Scientist: The target is a bacterial transglycosylase SLT domain-containing protein: MNKVTLRNLITSVLKELNLHSDNAVNLLMGTAAQESHLGKYRKQIGGGPALGIFQMEPATFNDIVNNYLRYKPALVVKIERVAHVSRFKAEDIENNDLLAICMARVHYLRVREAIPSDLDGWARYWKRYYNTPLGKGTEEEFIANYKRLVG

The starting minibinder is: MTYLEKFLELFAKVFPKQYEEFLKNNKSDTPEGLAFSLGPYIKNPLTEEEKELQKLYMKWDEEEYEELKKKR

Predicted starting complex, target first:
């Protein structure tokens, strides 16, 4: 997806959810750049379970639904309306970019730390809370992909 | 005062450093967006003040849900 198109889409979705900030938009742009090259692919390369422009695993999606959104009925209604869904199915994030954006934002919303205000901060935040210390991605890769694809 | 206003006022008192960091780094368009971002701090409350924060947050979320239903 073109970087301007994706940035506009993320901005629109986050504003509809009342979860917008410039730092949140930039973090999600970087996450999409790192995970899928801005949606160049929506299935995990090599056949793993991750799906969509943010490469979220169904286990992560289901944890968000069952252990966070279950207690947030207002947010659930907003996501349903923005993403045009009546039910939360993990497989839908492969081809529903609106739902994928909502769920990636909510995943970061569960973090007990404010989103940082610069690229190095976004790389650390992604590595710590999205890819995790056990994941194979690196902060250096995130920074390089951000500069090349979002830039 | 609304539940949202009570929540934010008490949060600033209980977690002053975290509140200031969020205002600085997460400039939400609305007070609602800010309150959502602060939810993780009250997920597992330990003190009576943290329990009161969770209670206010839940009342606010219920109020928001009822208002959203009226628009559909």
């Amino acid at each position: 997806m073109n970087k301007v198109t994706l940035r506009n889409l993320i901005t629109s979705v986050l504003k509809e959810l009342n979860l917008h900030s410039d730092n949140a938009v930039n973090l999600l742009m970087g996450t999409a750049a790192q995970e899928s090259h801005l949606g160049k692919y929506r299935k995990q390369i090599g056949g793993g379970p991750a799906l969509g422009i943010f490469q979220m695993e169904p286990a992560t999606f289901n944890d968000i639904v069952n252990n966070y959104l279950r207690y947030k009925p207002a947010l659930v209604v907003k996501i349903e309306r923005v993403a045009h869904v009546s039910r939360f199915k993990a497989e839908d994030i492969e081809n529903n970019d609106l739902l994928a954006i909502c769920m990636a934002r909510v995943h970061y919303l569960r973090v007990r730390e404010a989103i940082p205000s610069d690229l190095d901060g976004w790389a650390r935040y992604w590595k710590r809370y999205y890819n995790t210390p056990l994941g194979k991605g690196t902060e250096e890769e995130f920074i390089a992909n951000y500069k090349r694809l979002v830039g | 005062m609304t539940y949202l206003e009570k929540f934010l006022e008490l949060f600033a008192k209980v977690f002053p450093k975290q509140y200031e960091e969020f205002l600085k780094n997460n400039k939400s368009d609305t007070p609602e967006g800010l309150a959502f971002s602060l939810g993780p701090y009250i997920k597992n409350p330990l003190t009576e003040e943290e329990k009161e924060l969770q209670k206010l947050y839940m009342k606010w979320d219920e109020e928001e849900y009822e208002e959203l239903k009226k628009k559909r």

Colleague: All structures and binding outcomes here are computed predictions, not measurements.

Scientist: The first mutant has N26→K and E64→Y. Binder loop residue N26 grazes target S21, A114 and I115, while E64, in helix 4, rests on target A74 and forms a salt bridge with K78. Gain, loss or no change?

Colleague: A predicted loss, with no reliable pose. Giving up the salt bridge may matter, but either replacement could be responsible.

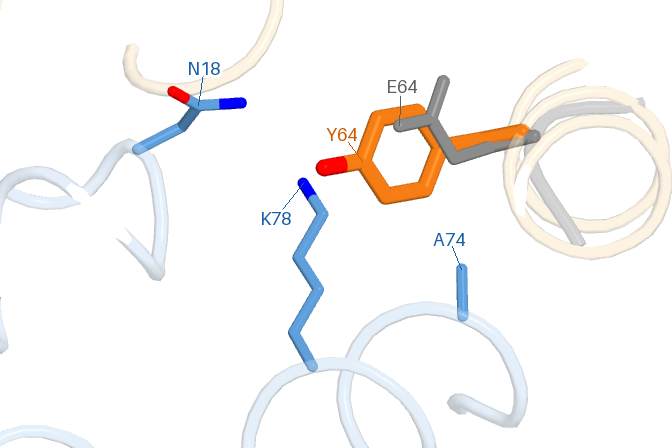
E64→Y overlaid on the template's pose, with the old side chain gray, the new one orange, and target N18, A74 and K78 blue. Throughout, dashed lines are the polar contacts of just the one model drawn; the text follows the consensus of the predictions, so the two can differ.

Scientist: Next, D29→L changes a binder loop residue that brushes target K15 and H20, and E64→Q removes the charge facing target K78. Does the pair affect binding?

Colleague: It seems to: predicted binding weakens, and the binder's placement is uncertain. Glutamine keeps roughly glutamate's shape, which hints that charge matters, though D29→L clouds the comparison.

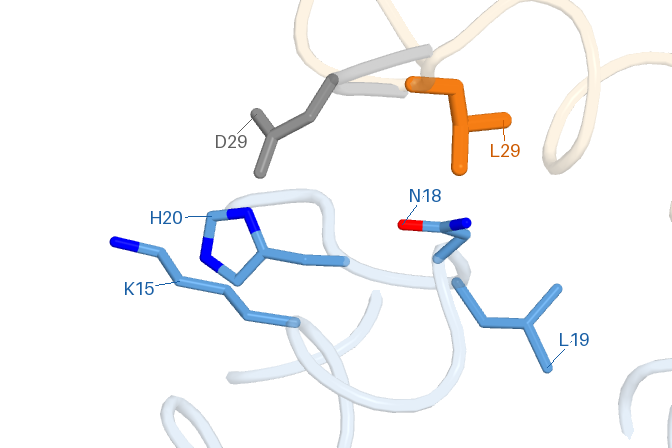
D29→L with target K15, N18, L19 and H20.

Scientist: Take E64→L alone, beside target A74 and K78. Is binding increased, decreased or unchanged?

Colleague: Decreased, in the prediction, and no dependable pose emerges. Leucine can pack but cannot pair with lysine's charge, so the acid probably matters in the earlier mutants too.

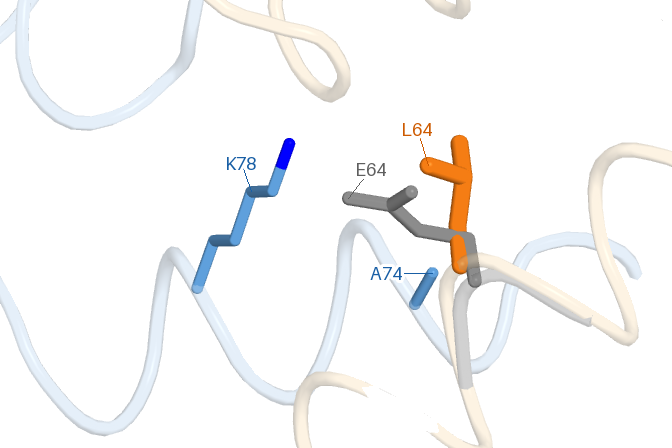
E64→L overlaid near target A74 and K78.

Scientist: Evaluate D29→E, lengthening the acid that skims target K15 and H20: better binder, worse or equivalent?

Colleague: Equivalent, as modelled. E29 reaches target R105 for a salt bridge, perhaps offset by the cost of restraining a longer side chain. The starting design remains our template.

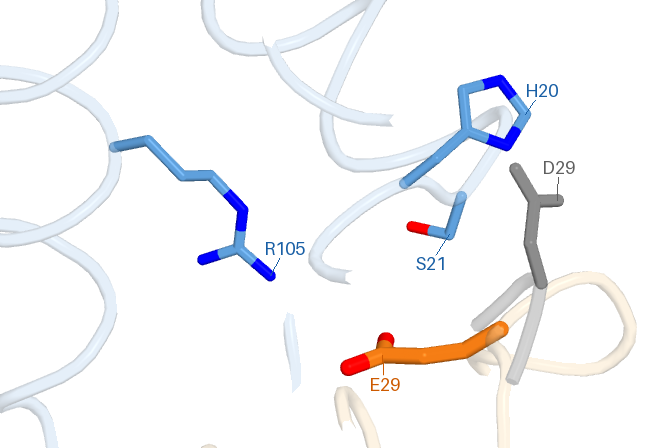
D29→E with target H20, S21 and R105.

Scientist: Binder F36, in helix 3, lies against target L19 and L109. Gain, loss or no change from F36→Y?

Colleague: A large predicted gain, and this becomes the template. Y36 keeps those leucines and also reaches target L75. The ring probably preserves the hydrophobic packing while the hydroxyl extends the fit.

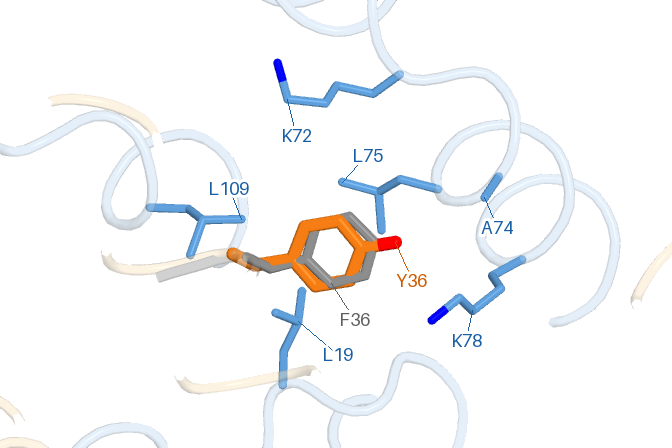
F36→Y with target L19, L75 and L109.

Scientist: Tell me whether Y36→V with D61→F affects binding. Y36 sits on those target leucines, and binder D61, in helix 4, touches target P73.

Colleague: It seems to: predicted binding weakens sharply, leaving no trustworthy pose. Valine may be too short to span the leucines, and phenylalanine too bulky at 61; this mutant cannot separate them.

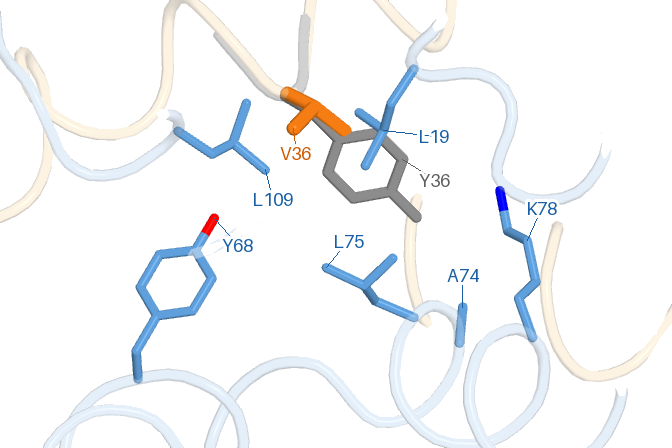
Y36→V overlaid near target L19, L75 and L109.

Scientist: At the same sites, facing the target's leucines and P73, how would you classify Y36→F with D61→R?

Colleague: Predicted binding is greatly decreased, without a credible pose. Restoring F36 undoes the earlier gain, but the start has a defined interface with F36, so arginine probably hurts too, perhaps by bringing positive charge near target K72.

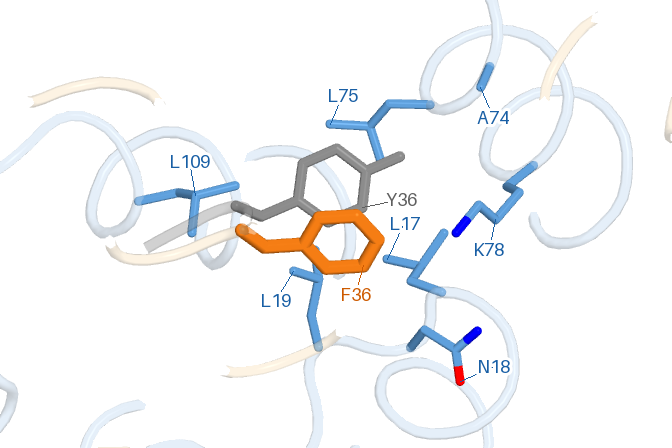
Y36→F overlaid near target L19, L75 and L109.

Scientist: Binder W60, in helix 4, has no lasting contact with the target. Is W60→F better, worse or equivalent?

Colleague: Equivalent in the prediction, so W60 stays. F60 makes no steady contact either. Some contacts elsewhere drop away, including binder Y36 against target L109, without an evident cost.

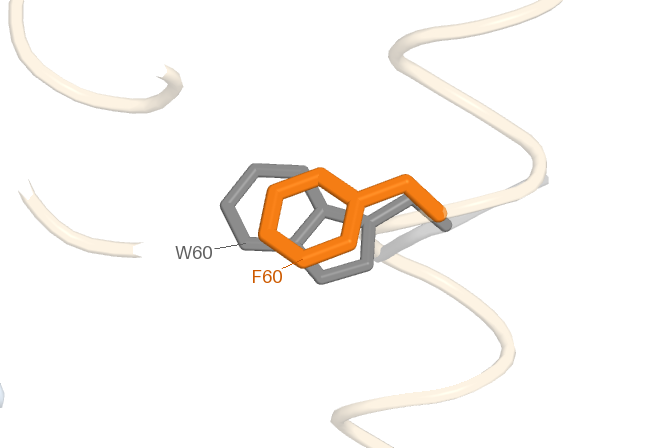
W60→F, with no target residue close enough to draw.

Scientist: In helix 4, binder Y57 leans on target K72, and D61 on target P73. Gain, loss or no change from Y57→F with D61→N?

Colleague: A computed gain, and both enter the template. F57 still packs against target K72, while N61 touches K72 and hydrogen-bonds to the backbone of target A74. Neither replacement can take the credit from this mutant alone.

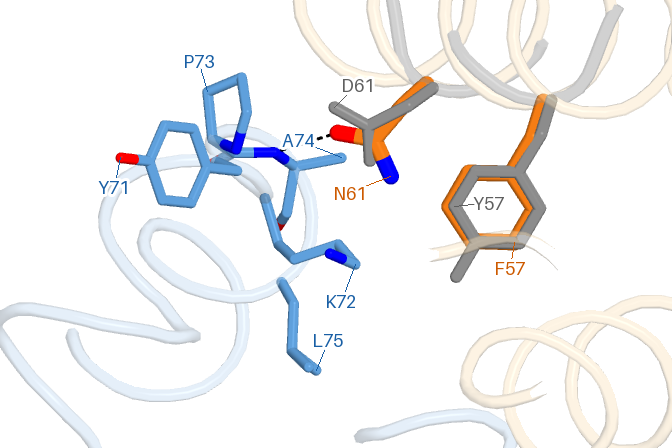
Y57→F and D61→N with target K72, P73 and A74.

Scientist: Does the reversal N61→D affect binding, given N61's contacts with target K72 and A74?

Colleague: It doesn't appear to in the prediction, so the template keeps N61. Aspartate makes the same backbone hydrogen bond and packs against target K72, P73 and A74. Either small polar residue seems suitable, which points to Y57→F as the source of the previous gain, though its contacts don't show why.

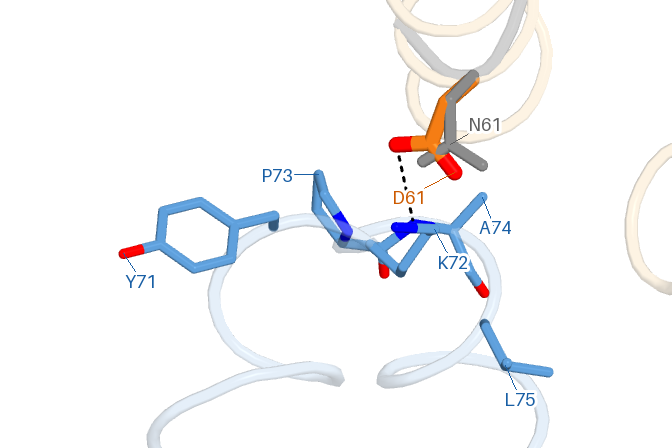
N61→D with target K72, P73 and A74.

Scientist: Binder Y41, in helix 3, packs against target R112 and hydrogen-bonds to its backbone; binder E64 pairs with target K78. With Y41→E and E64→I, is binding increased, decreased or unchanged?

Colleague: Greatly decreased, as computed, with no settled pose. Isoleucine cannot form the salt bridge, and glutamate may be a poor substitute for a ring, even beside arginine. Their shares are unknown.

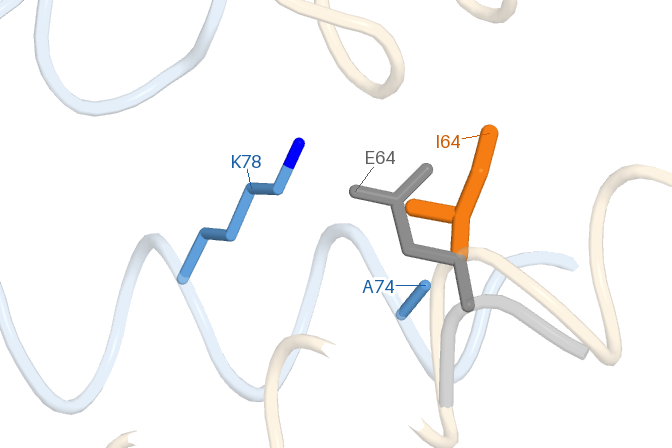
E64→I overlaid near target A74 and K78.

Scientist: Evaluate N26→G with G39→S. Binder N26 lightly touches target S21, N23, A114 and I115, while G39, in helix 3, has no regular partner.

Colleague: An equivalent binder is predicted, and neither is kept. The G26 backbone hydrogen-bonds to target S21, and S39 grazes target Y68 and K72. Binder N25 and K27 gain contacts while P40 loses target V111, so the changes may balance.

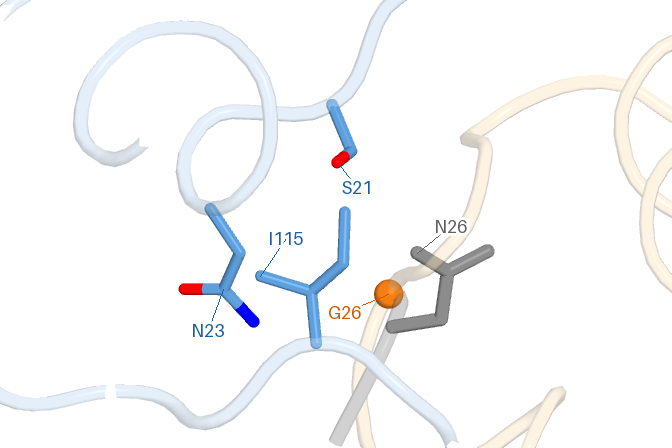
N26→G with target S21, N23 and I115.

Scientist: Binder N61 meets target K72 and the A74 backbone. Gain, loss or no change from N61→F alone?

Colleague: A large predicted loss, with no convincing placement. Phenylalanine's side chain cannot make that hydrogen bond and probably crowds the site. A need for something small and polar fits aspartate, asparagine and the arginine mutant too.

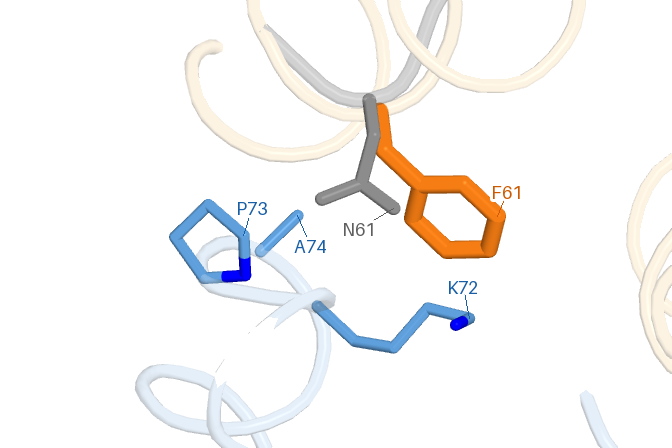
N61→F overlaid near target K72, P73 and A74.

Scientist: Binder G33, in helix 3, bonds backbone to backbone with target N18, and the binder's terminal R72 sits near the like-charged target R81. Do G33→L and R72→V together affect binding?

Colleague: They seem to: modelled binding weakens greatly. L33 packs against target L19 in place of the N18 bond, V72 only skims R81, and binder D29 loses its hydrogen bonds and packing with target H20. Leucine may wedge apart closely fitting backbones, outweighing any relief of repulsion, but it isn't tested alone.

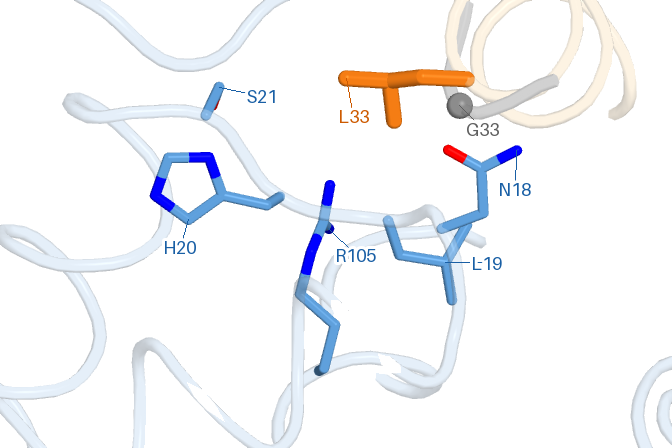
G33→L with target N18, L19 and H20.

Scientist: Binder loop residue K27 makes only glancing contact with target S21. Classify the effect of K27→V.

Colleague: Predicted binding is increased, and V27 joins the template. It packs against target A114 and I115, and its backbone hydrogen-bonds to S21. Binder N25 and N26 gain contacts with that patch too, suggesting that a compact hydrophobic side chain seats the whole stretch.

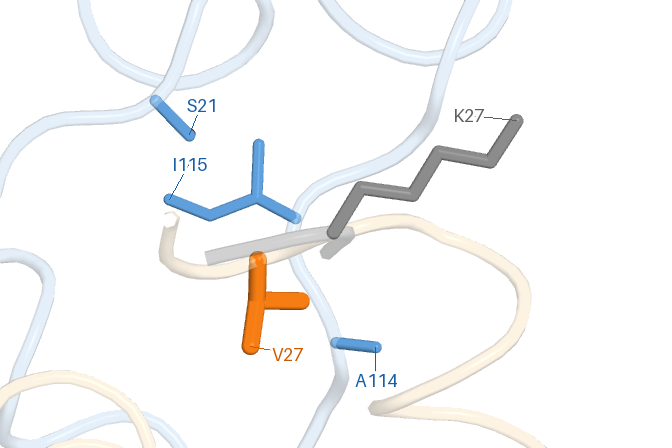
K27→V with target S21, A114 and I115.

Scientist: Binder E32, in helix 3, touches and hydrogen-bonds to target N18. Does E32→R give a better, worse or equivalent binder?

Colleague: A far worse one by prediction, with no pose to trust. Glutamate can accept a hydrogen bond from asparagine's amide, whereas the longer, positive arginine is a donor and probably cannot reproduce that fit.

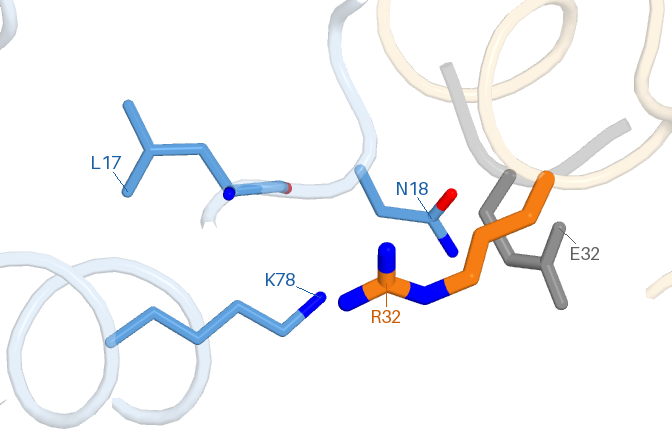
E32→R overlaid near target L17, N18 and K78.

Scientist: Binder F22, in helix 2, rests on target E113 and A114, and R72 remains near target R81. Gain, loss or no change from F22→Y with R72→M?

Colleague: No change is predicted, so neither is kept. Y22 retains the packing and adds hydrogen bonds to the backbone of target E113 and A114, while M72 has no steady contact. Binder Y41 loses its bond to target R112, possibly cancelling any benefit.

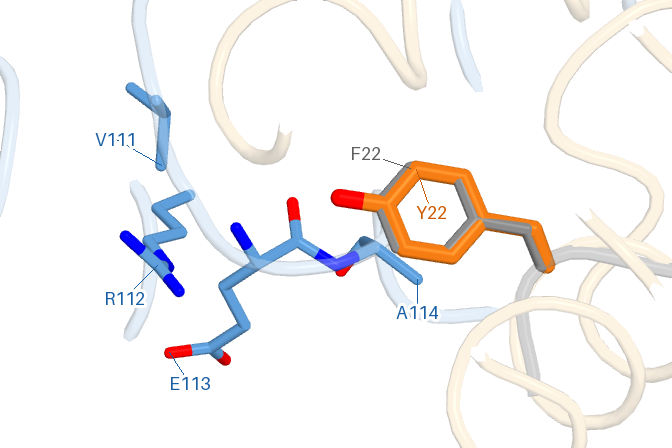
F22→Y with target R112, E113 and A114.

Scientist: Which design ranks best overall?

Colleague: The template carrying K27→V, F36→Y, Y57→F and D61→N, predicted to bind far better than the start: MTYLEKFLELFAKVFPKQYEEFLKNNVSDTPEGLAYSLGPYIKNPLTEEEKELQKLFMKWNEEEYEELKKKR

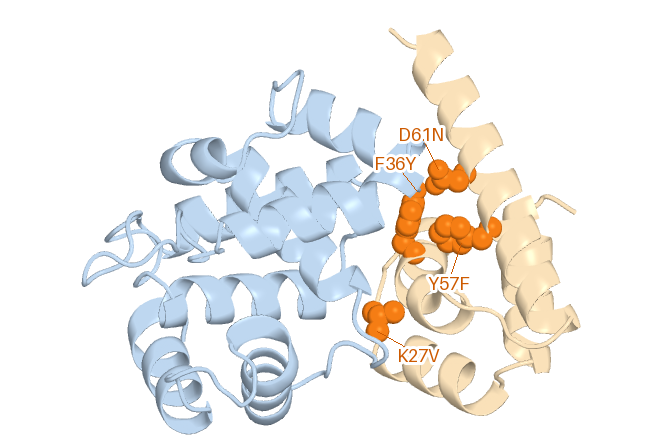
The final complex, with the target pale blue, the binder pale orange and side chains that differ from the start as orange spheres.

Scientist: What does this target want from a binder?

Colleague: The predictions favor tyrosine at binder position 36 against target L19, L75 and L109, a compact hydrophobic residue at 27 against target A114 and I115, and probably phenylalanine at 57 against target K72. Around that packing, they favor glutamate at 64 for target K78, glutamate at 32 for target N18, and asparagine or aspartate at 61 for the target's A74 backbone. Keeping binder G33 and Y41 also looks prudent, though that evidence comes from paired replacements.

They argue against bulk at 61, arginine at 32 and removing the acid at 64. An added salt bridge or hydrogen bond, as at binder positions 29 and 22, does not necessarily improve predicted binding.